# Minibinder designs against an integrase SSV1 C-terminal domain-containing protein

The target was an integrase SSV1 C-terminal domain-containing protein from the TACK group.

Target sequence: MSEPKRSLYPWEVELLNTERRLWVKARTGEWVRRYLMFNGPSSVYEMFNEYKQYILAAKEAGYLKKTRKMPTFSSFAHFIYKLRKAGFIRKLTDDEMRKMGIDQTPLMRGGSPSYFPRSYVTITPLGMRADSWLNVYHRMRRGEL

Starting binder sequence: SLMEVFEKNKGLNFVEHKKKIMEEFEKEKEELGDDEEGKLELEKELQEVKFLLTVKWVEENAS

All structures and changes in binding described here were computed, not measured.

## Binder helix 2 and the flanks of helix 3

The first design put glutamine in place of Phe14, a helix 2 residue that lay against the target's Gly40, Pro41 and Met100. The predicted result was impaired binding, and the starting binder remained the working design. The variant could not be placed reliably on the target. A flexible, polar amide was probably a poor substitute for an aromatic ring on this largely nonpolar patch.

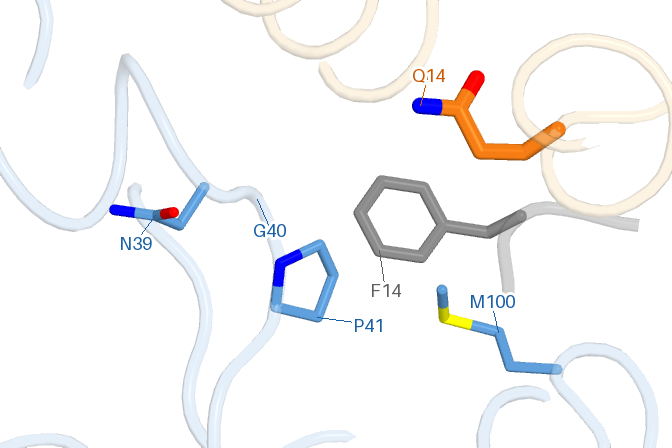
Glutamine in place of Phe14 near target Gly40, Pro41 and Met100, with the old side chain gray, the new one orange and target residues blue. These views use one predicted model apiece and draw its polar contacts as dashes; a bond that most other predictions lack is treated as absent in the text.

Next came isoleucine in place of Ala62, in the binder's tail, where alanine only grazed target Pro125. Against the working design, this variant won on predicted affinity, and the swap was kept. Isoleucine lightly touched target Arg90, Ile123 and Pro125, so its longer nonpolar side chain may have covered a little more surface.

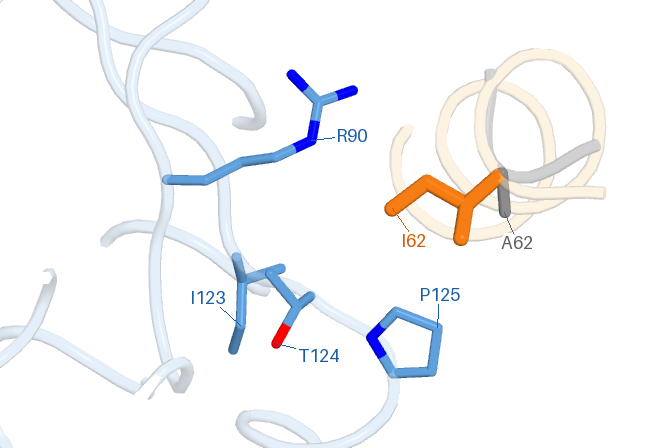
Isoleucine in place of Ala62, with target Arg90, Ile123, Thr124 and Pro125.

Leucine was then tried in place of Lys44, a helix 3 residue with no lasting target contact. The variant was predicted to bind more strongly and became the working design. Leucine rested on target Pro10, whose ring likely suited a hydrocarbon neighbor better than a charged one.

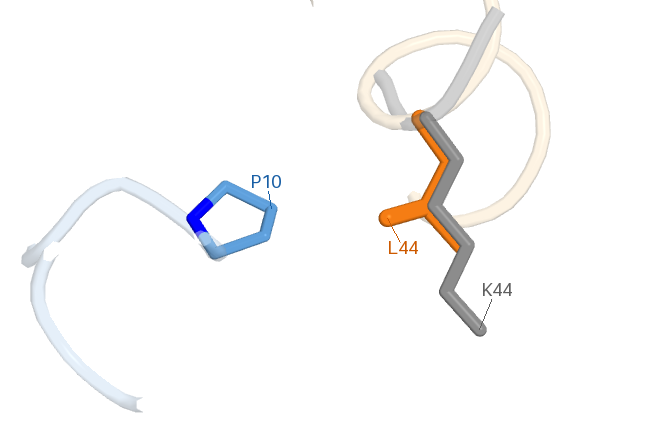
Leucine in place of Lys44, with target Pro10.

Another design had tyrosine in place of Lys18, which reached from helix 2 to hydrogen-bond with the backbone of target Asn39. Modelled binding was far weaker, and lysine stayed. Tyrosine found no stable partner. Although some contacts formed elsewhere, binder Phe14 left target Gly40 and Pro41, and binder Asn13 left target Met100. The slender lysine may have helped hold this whole region in position.

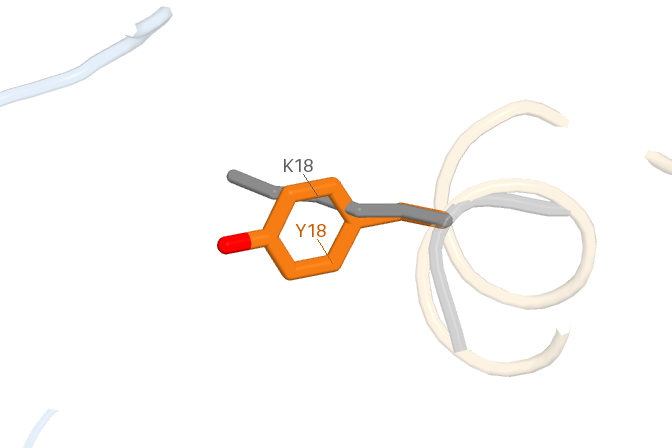
Tyrosine in place of Lys18, with the old binder laid onto the new pose and no target residue near enough to draw.

## Along the binder's helices

The binder was changed by putting asparagine in place of Phe51, which sat against target Met37 and Phe38 from helix 3. Computed binding suffered, and the swap was set aside. Asparagine only brushed those residues, while binder Leu44 and Ile62 lost their contacts with target Pro10 and Pro125, respectively. In this background, removing the ring seemed to loosen the seating of the helix.

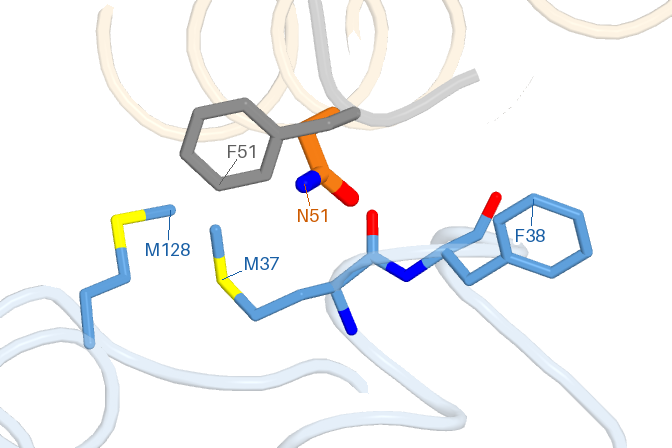
Asparagine in place of Phe51, with target Met37, Phe38 and Met128.

The next swap was glutamine in place of His17, a helix 2 residue without a regular target partner. It lost heavily on predicted affinity and was dropped. Glutamine had no partner either, but binder Val58 came away from target Pro125 and Met128. Local contacts did not explain the loss; histidine may have supported the binder's own fold.

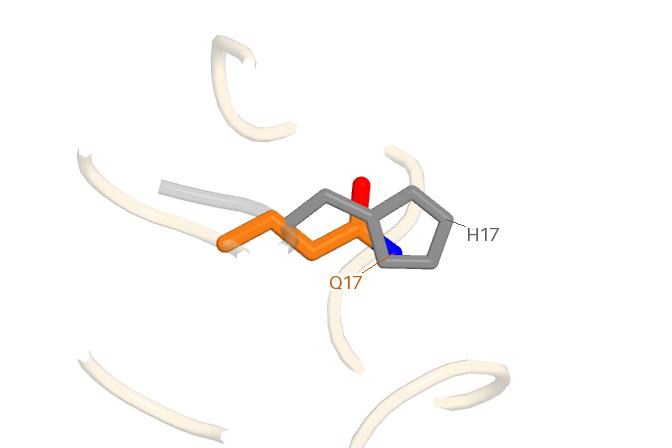
Glutamine in place of His17, with no target residue near enough to draw.

One design combined lysine in place of Glu28, methionine in place of Lys50 and asparagine in place of Phe51. Glu28, in helix 2, had no steady target contact. Lys50 lay against target Phe38 and Asn39 and hydrogen-bonded to the latter, while Phe51 covered target Met37 and Phe38. The variant was expected to bind more strongly than the working design, and all three swaps were carried forward.

Lys28 stayed clear of the target, Met50 met target Phe38, and Asn51 met target Met37. Binder Leu46 also settled onto Phe38, while binder Gln47 left target Trp11. Nonpolar packing around Phe38 may have made up for the missing ring, but no single swap could be credited. Asn51, unfavorable alone, was at least tolerated in this company.

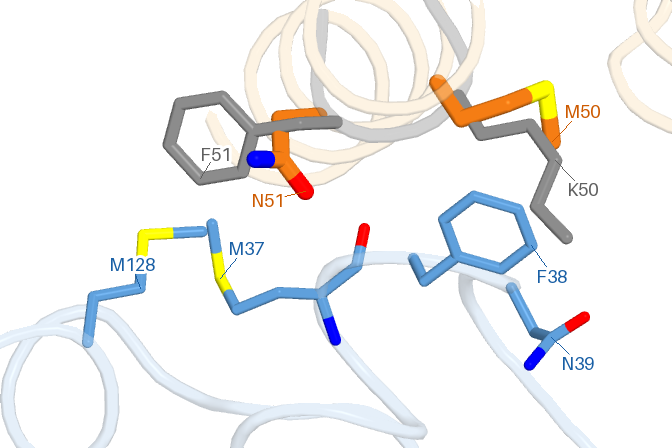
Methionine in place of Lys50 and asparagine in place of Phe51, with target Met37, Phe38, Asn39 and Met128.

Aspartate then went in place of Glu43, which leaned on target Pro10 from helix 3. The two versions were predicted to bind about equally, so glutamate remained. The shorter acid still reached Pro10, suggesting that its exact length mattered little.

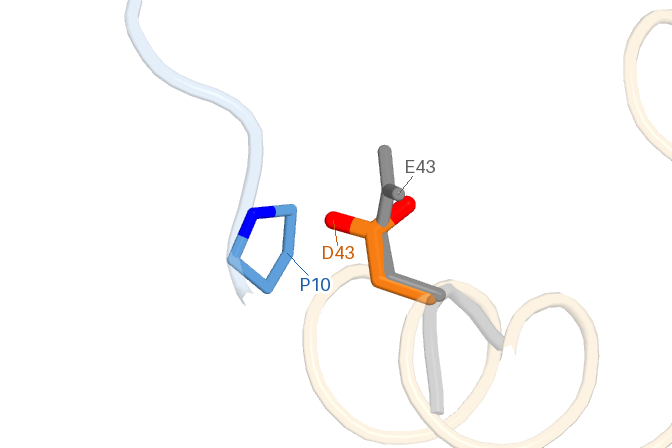
Aspartate in place of Glu43, with target Pro10.

## Toward the binder's C-terminus

The binder next received proline in place of Val58, which nestled against target Pro125 and Met128 near the end of helix 3. A large impairment of binding was predicted, and valine stayed. No trustworthy bound arrangement emerged. Proline lacks the backbone NH needed for helical hydrogen bonding, so it probably distorted this stretch as well as removing valine's packing.

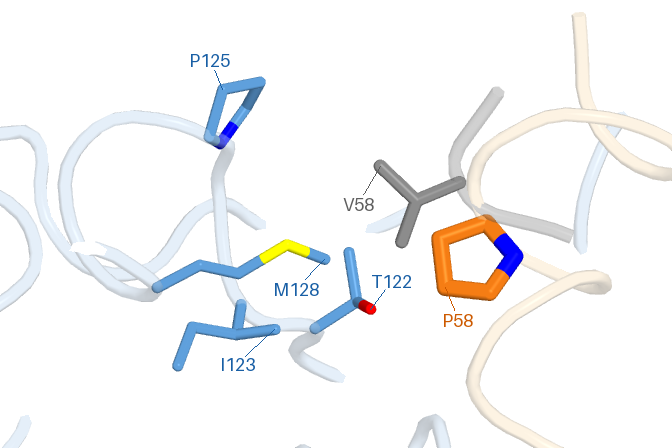
Proline in place of Val58, with target Thr122, Ile123, Pro125 and Met128.

Tyrosine was tried in place of Ile62, which by then rested on target Arg90, Thr122 and Pro125. The variant roughly tied the working design on computed affinity and was not adopted. Tyrosine only skimmed Arg90. Binder residues 13 to 15 lost contacts with target Met100, including backbone hydrogen bonds, while binder Trp57 gained contact with target Glu96. These changes did not readily explain the tie.

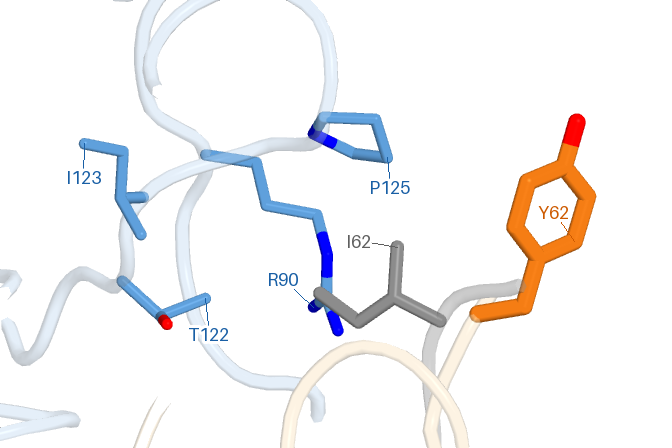
Tyrosine in place of Ile62, with target Arg90, Thr122, Ile123 and Pro125.

The following design had alanine in place of Val55, a helix 3 residue in contact with target Met128. It appeared in the prediction to bind more strongly and became the working design. Alanine made only light contact with target Met37 and Met128. Since packing here did not increase, the gain may have come from relieved crowding or from alanine's greater preference for helices.

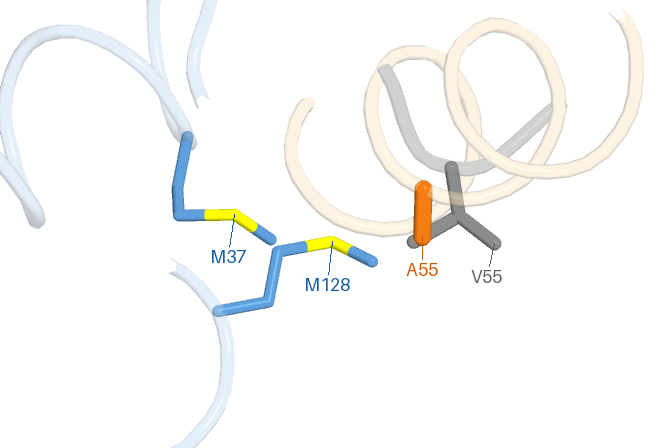
Alanine in place of Val55, with target Met37 and Met128.

Methionine in place of Leu44, lysine in place of Met50 and serine in place of Ile62 were tested together. Leu44 had been grazing target Pro10, Met50 lay on target Phe38, and Ile62 met target Arg90 and Thr122. Predicted binding was weaker, and none of the swaps was kept.

Met44 had no consistent contact, Lys50 still lay on Phe38, and Ser62 just reached target Pro125. Binder Asn61 gained a hydrogen bond to target Arg90, but binder Asn13 and Val15 lost contacts with the target's Met100 and Gly101 region. Reduced nonpolar coverage was a plausible cause, though the blame could not be divided among the swaps.

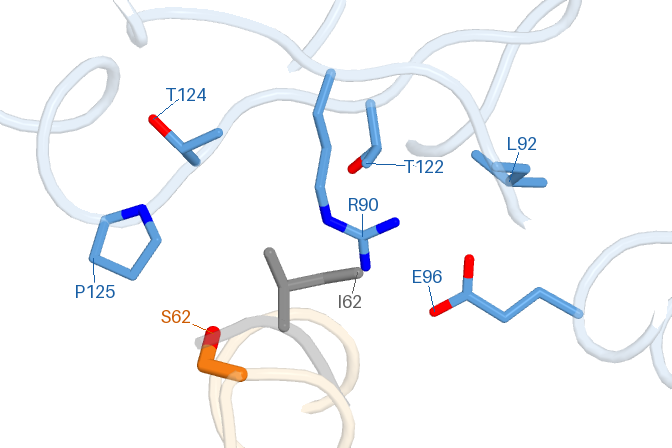
Serine in place of Ile62, with target residues including Arg90, Thr122 and Pro125.

## Around target Pro10, Met100 and Phe38

The binder was given tyrosine in place of Leu40, which only just reached target Pro10 from helix 3. There was essentially no net effect on modelled binding, and leucine remained. Tyrosine made fuller contact with Pro10, but extra packing at this edge apparently counted for little.

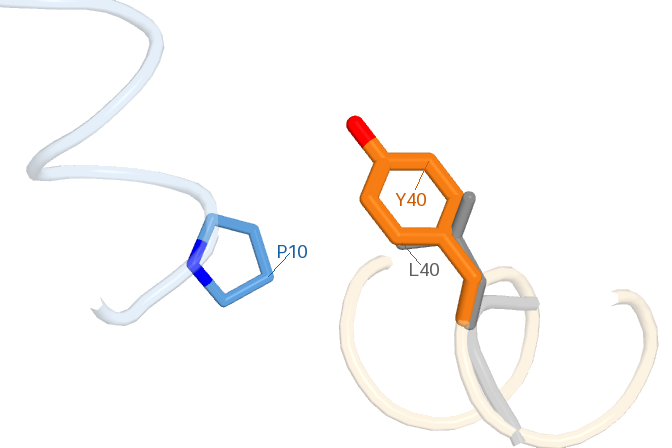
Tyrosine in place of Leu40, with target Pro10.

Glutamine was put in place of Asn13, a loop residue just before helix 2 that touched target Met100. The variant lost by a wide margin on predicted affinity and was discarded. Yet glutamine contacted target Met100 and Gly101 and hydrogen-bonded to the backbone of target Arg98, and binder Val15 gained target Ile102. These contacts did not account for the loss. Asparagine often caps the start of a helix, a job the longer glutamine does poorly, and it may have done so here.

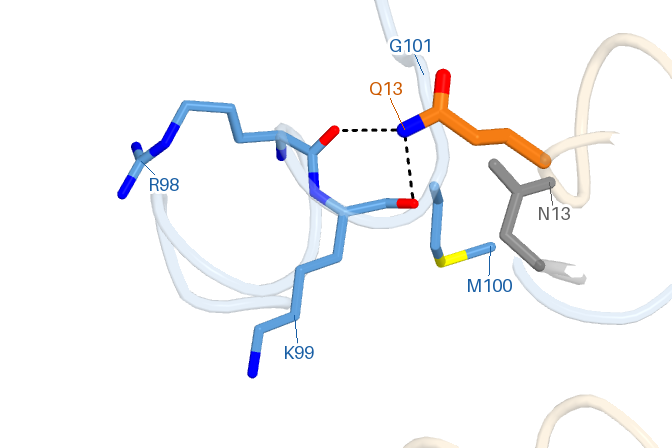
Glutamine in place of Asn13, with target Arg98, Lys99, Met100 and Gly101.

Another swap set glutamate in place of Gln47, which lay against target Phe38 from helix 3. The variant was expected to bind about as strongly as the working design and was not taken up. Glutamate touched target Trp11 and Phe38 and formed a salt bridge with target Arg34, but it also sat near target Glu14. Attraction and repulsion may have cancelled.

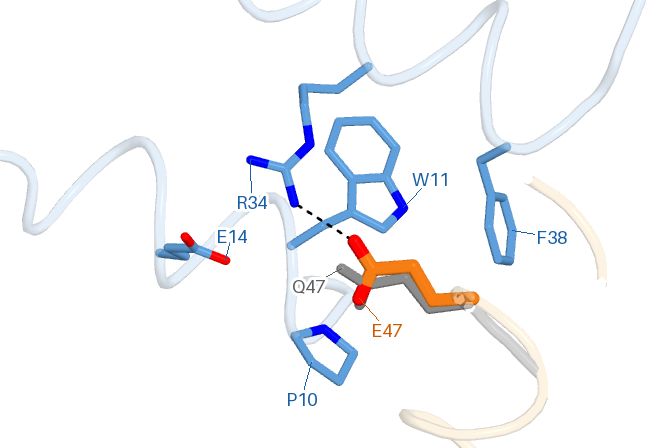
Glutamate in place of Gln47, with target Trp11, Glu14, Arg34 and Phe38.

Glycine was tried in place of Leu46, another helix 3 residue resting on target Phe38. Computed binding was weaker, so leucine stayed. Glycine made no lasting contact, although binder Lys18 and Met50 picked up target Asn39, and binder Asn51 picked up Phe38. These gains probably could not offset the missing side chain and glycine's tendency to destabilize helices.

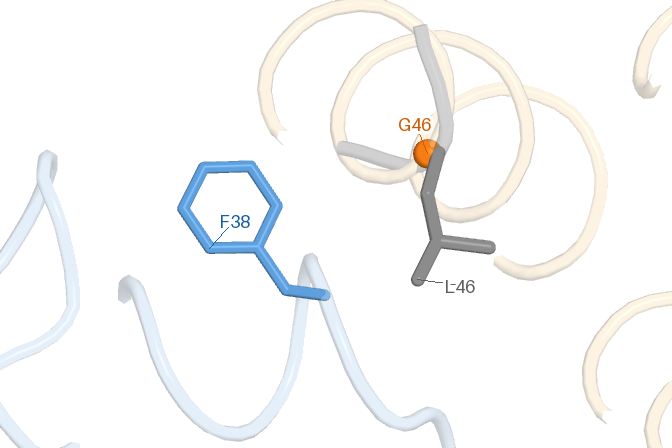
Glycine in place of Leu46, with target Phe38.

## The resulting interface

The best design carried Lys28, Leu44, Met50, Asn51, Ala55 and Ile62. It was predicted to bind far better than the starting binder, with a confidently modelled interface.

Final binder sequence: SLMEVFEKNKGLNFVEHKKKIMEEFEKKKEELGDDEEGKLELELELQEVMNLLTAKWVEENIS

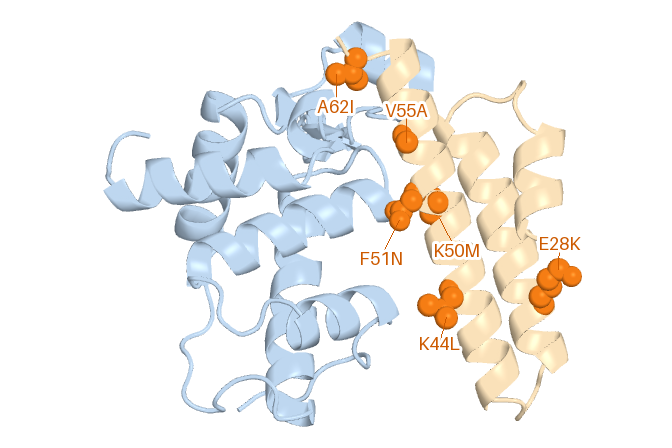
The final complex, with the target pale blue, the binder pale orange and side chains that differ from the start as orange spheres.

The predictions favored a largely nonpolar binding face held by a few hydrogen bonds. Near target Pro41 and Met100, they favored aromatic Phe14 on the binder, along with short Asn13 and with Lys18 bonding to the backbone of target Asn39. The backbone of binder Val15 also paired with Met100.

On binder helix 3, Leu46, Gln47 and Met50 covered target Phe38, and Val58 met target Pro125 and Met128. Binder Thr54 hydrogen-bonded to the backbone of target Met37 and Gly40, and binder Trp57 spanned target Pro41, Leu92, Met100 and Thr122, though neither position was varied. The models preferred small alanine at binder position 55, leucine at 44, and a large side chain over alanine at 62.

The predictions argued against proline at binder position 58, glycine at 46, tyrosine at 18, glutamine at 13, 14 or 17, and asparagine at 51 without accompanying swaps. Extra bulk at position 40 and a negative charge at 47 brought no predicted benefit.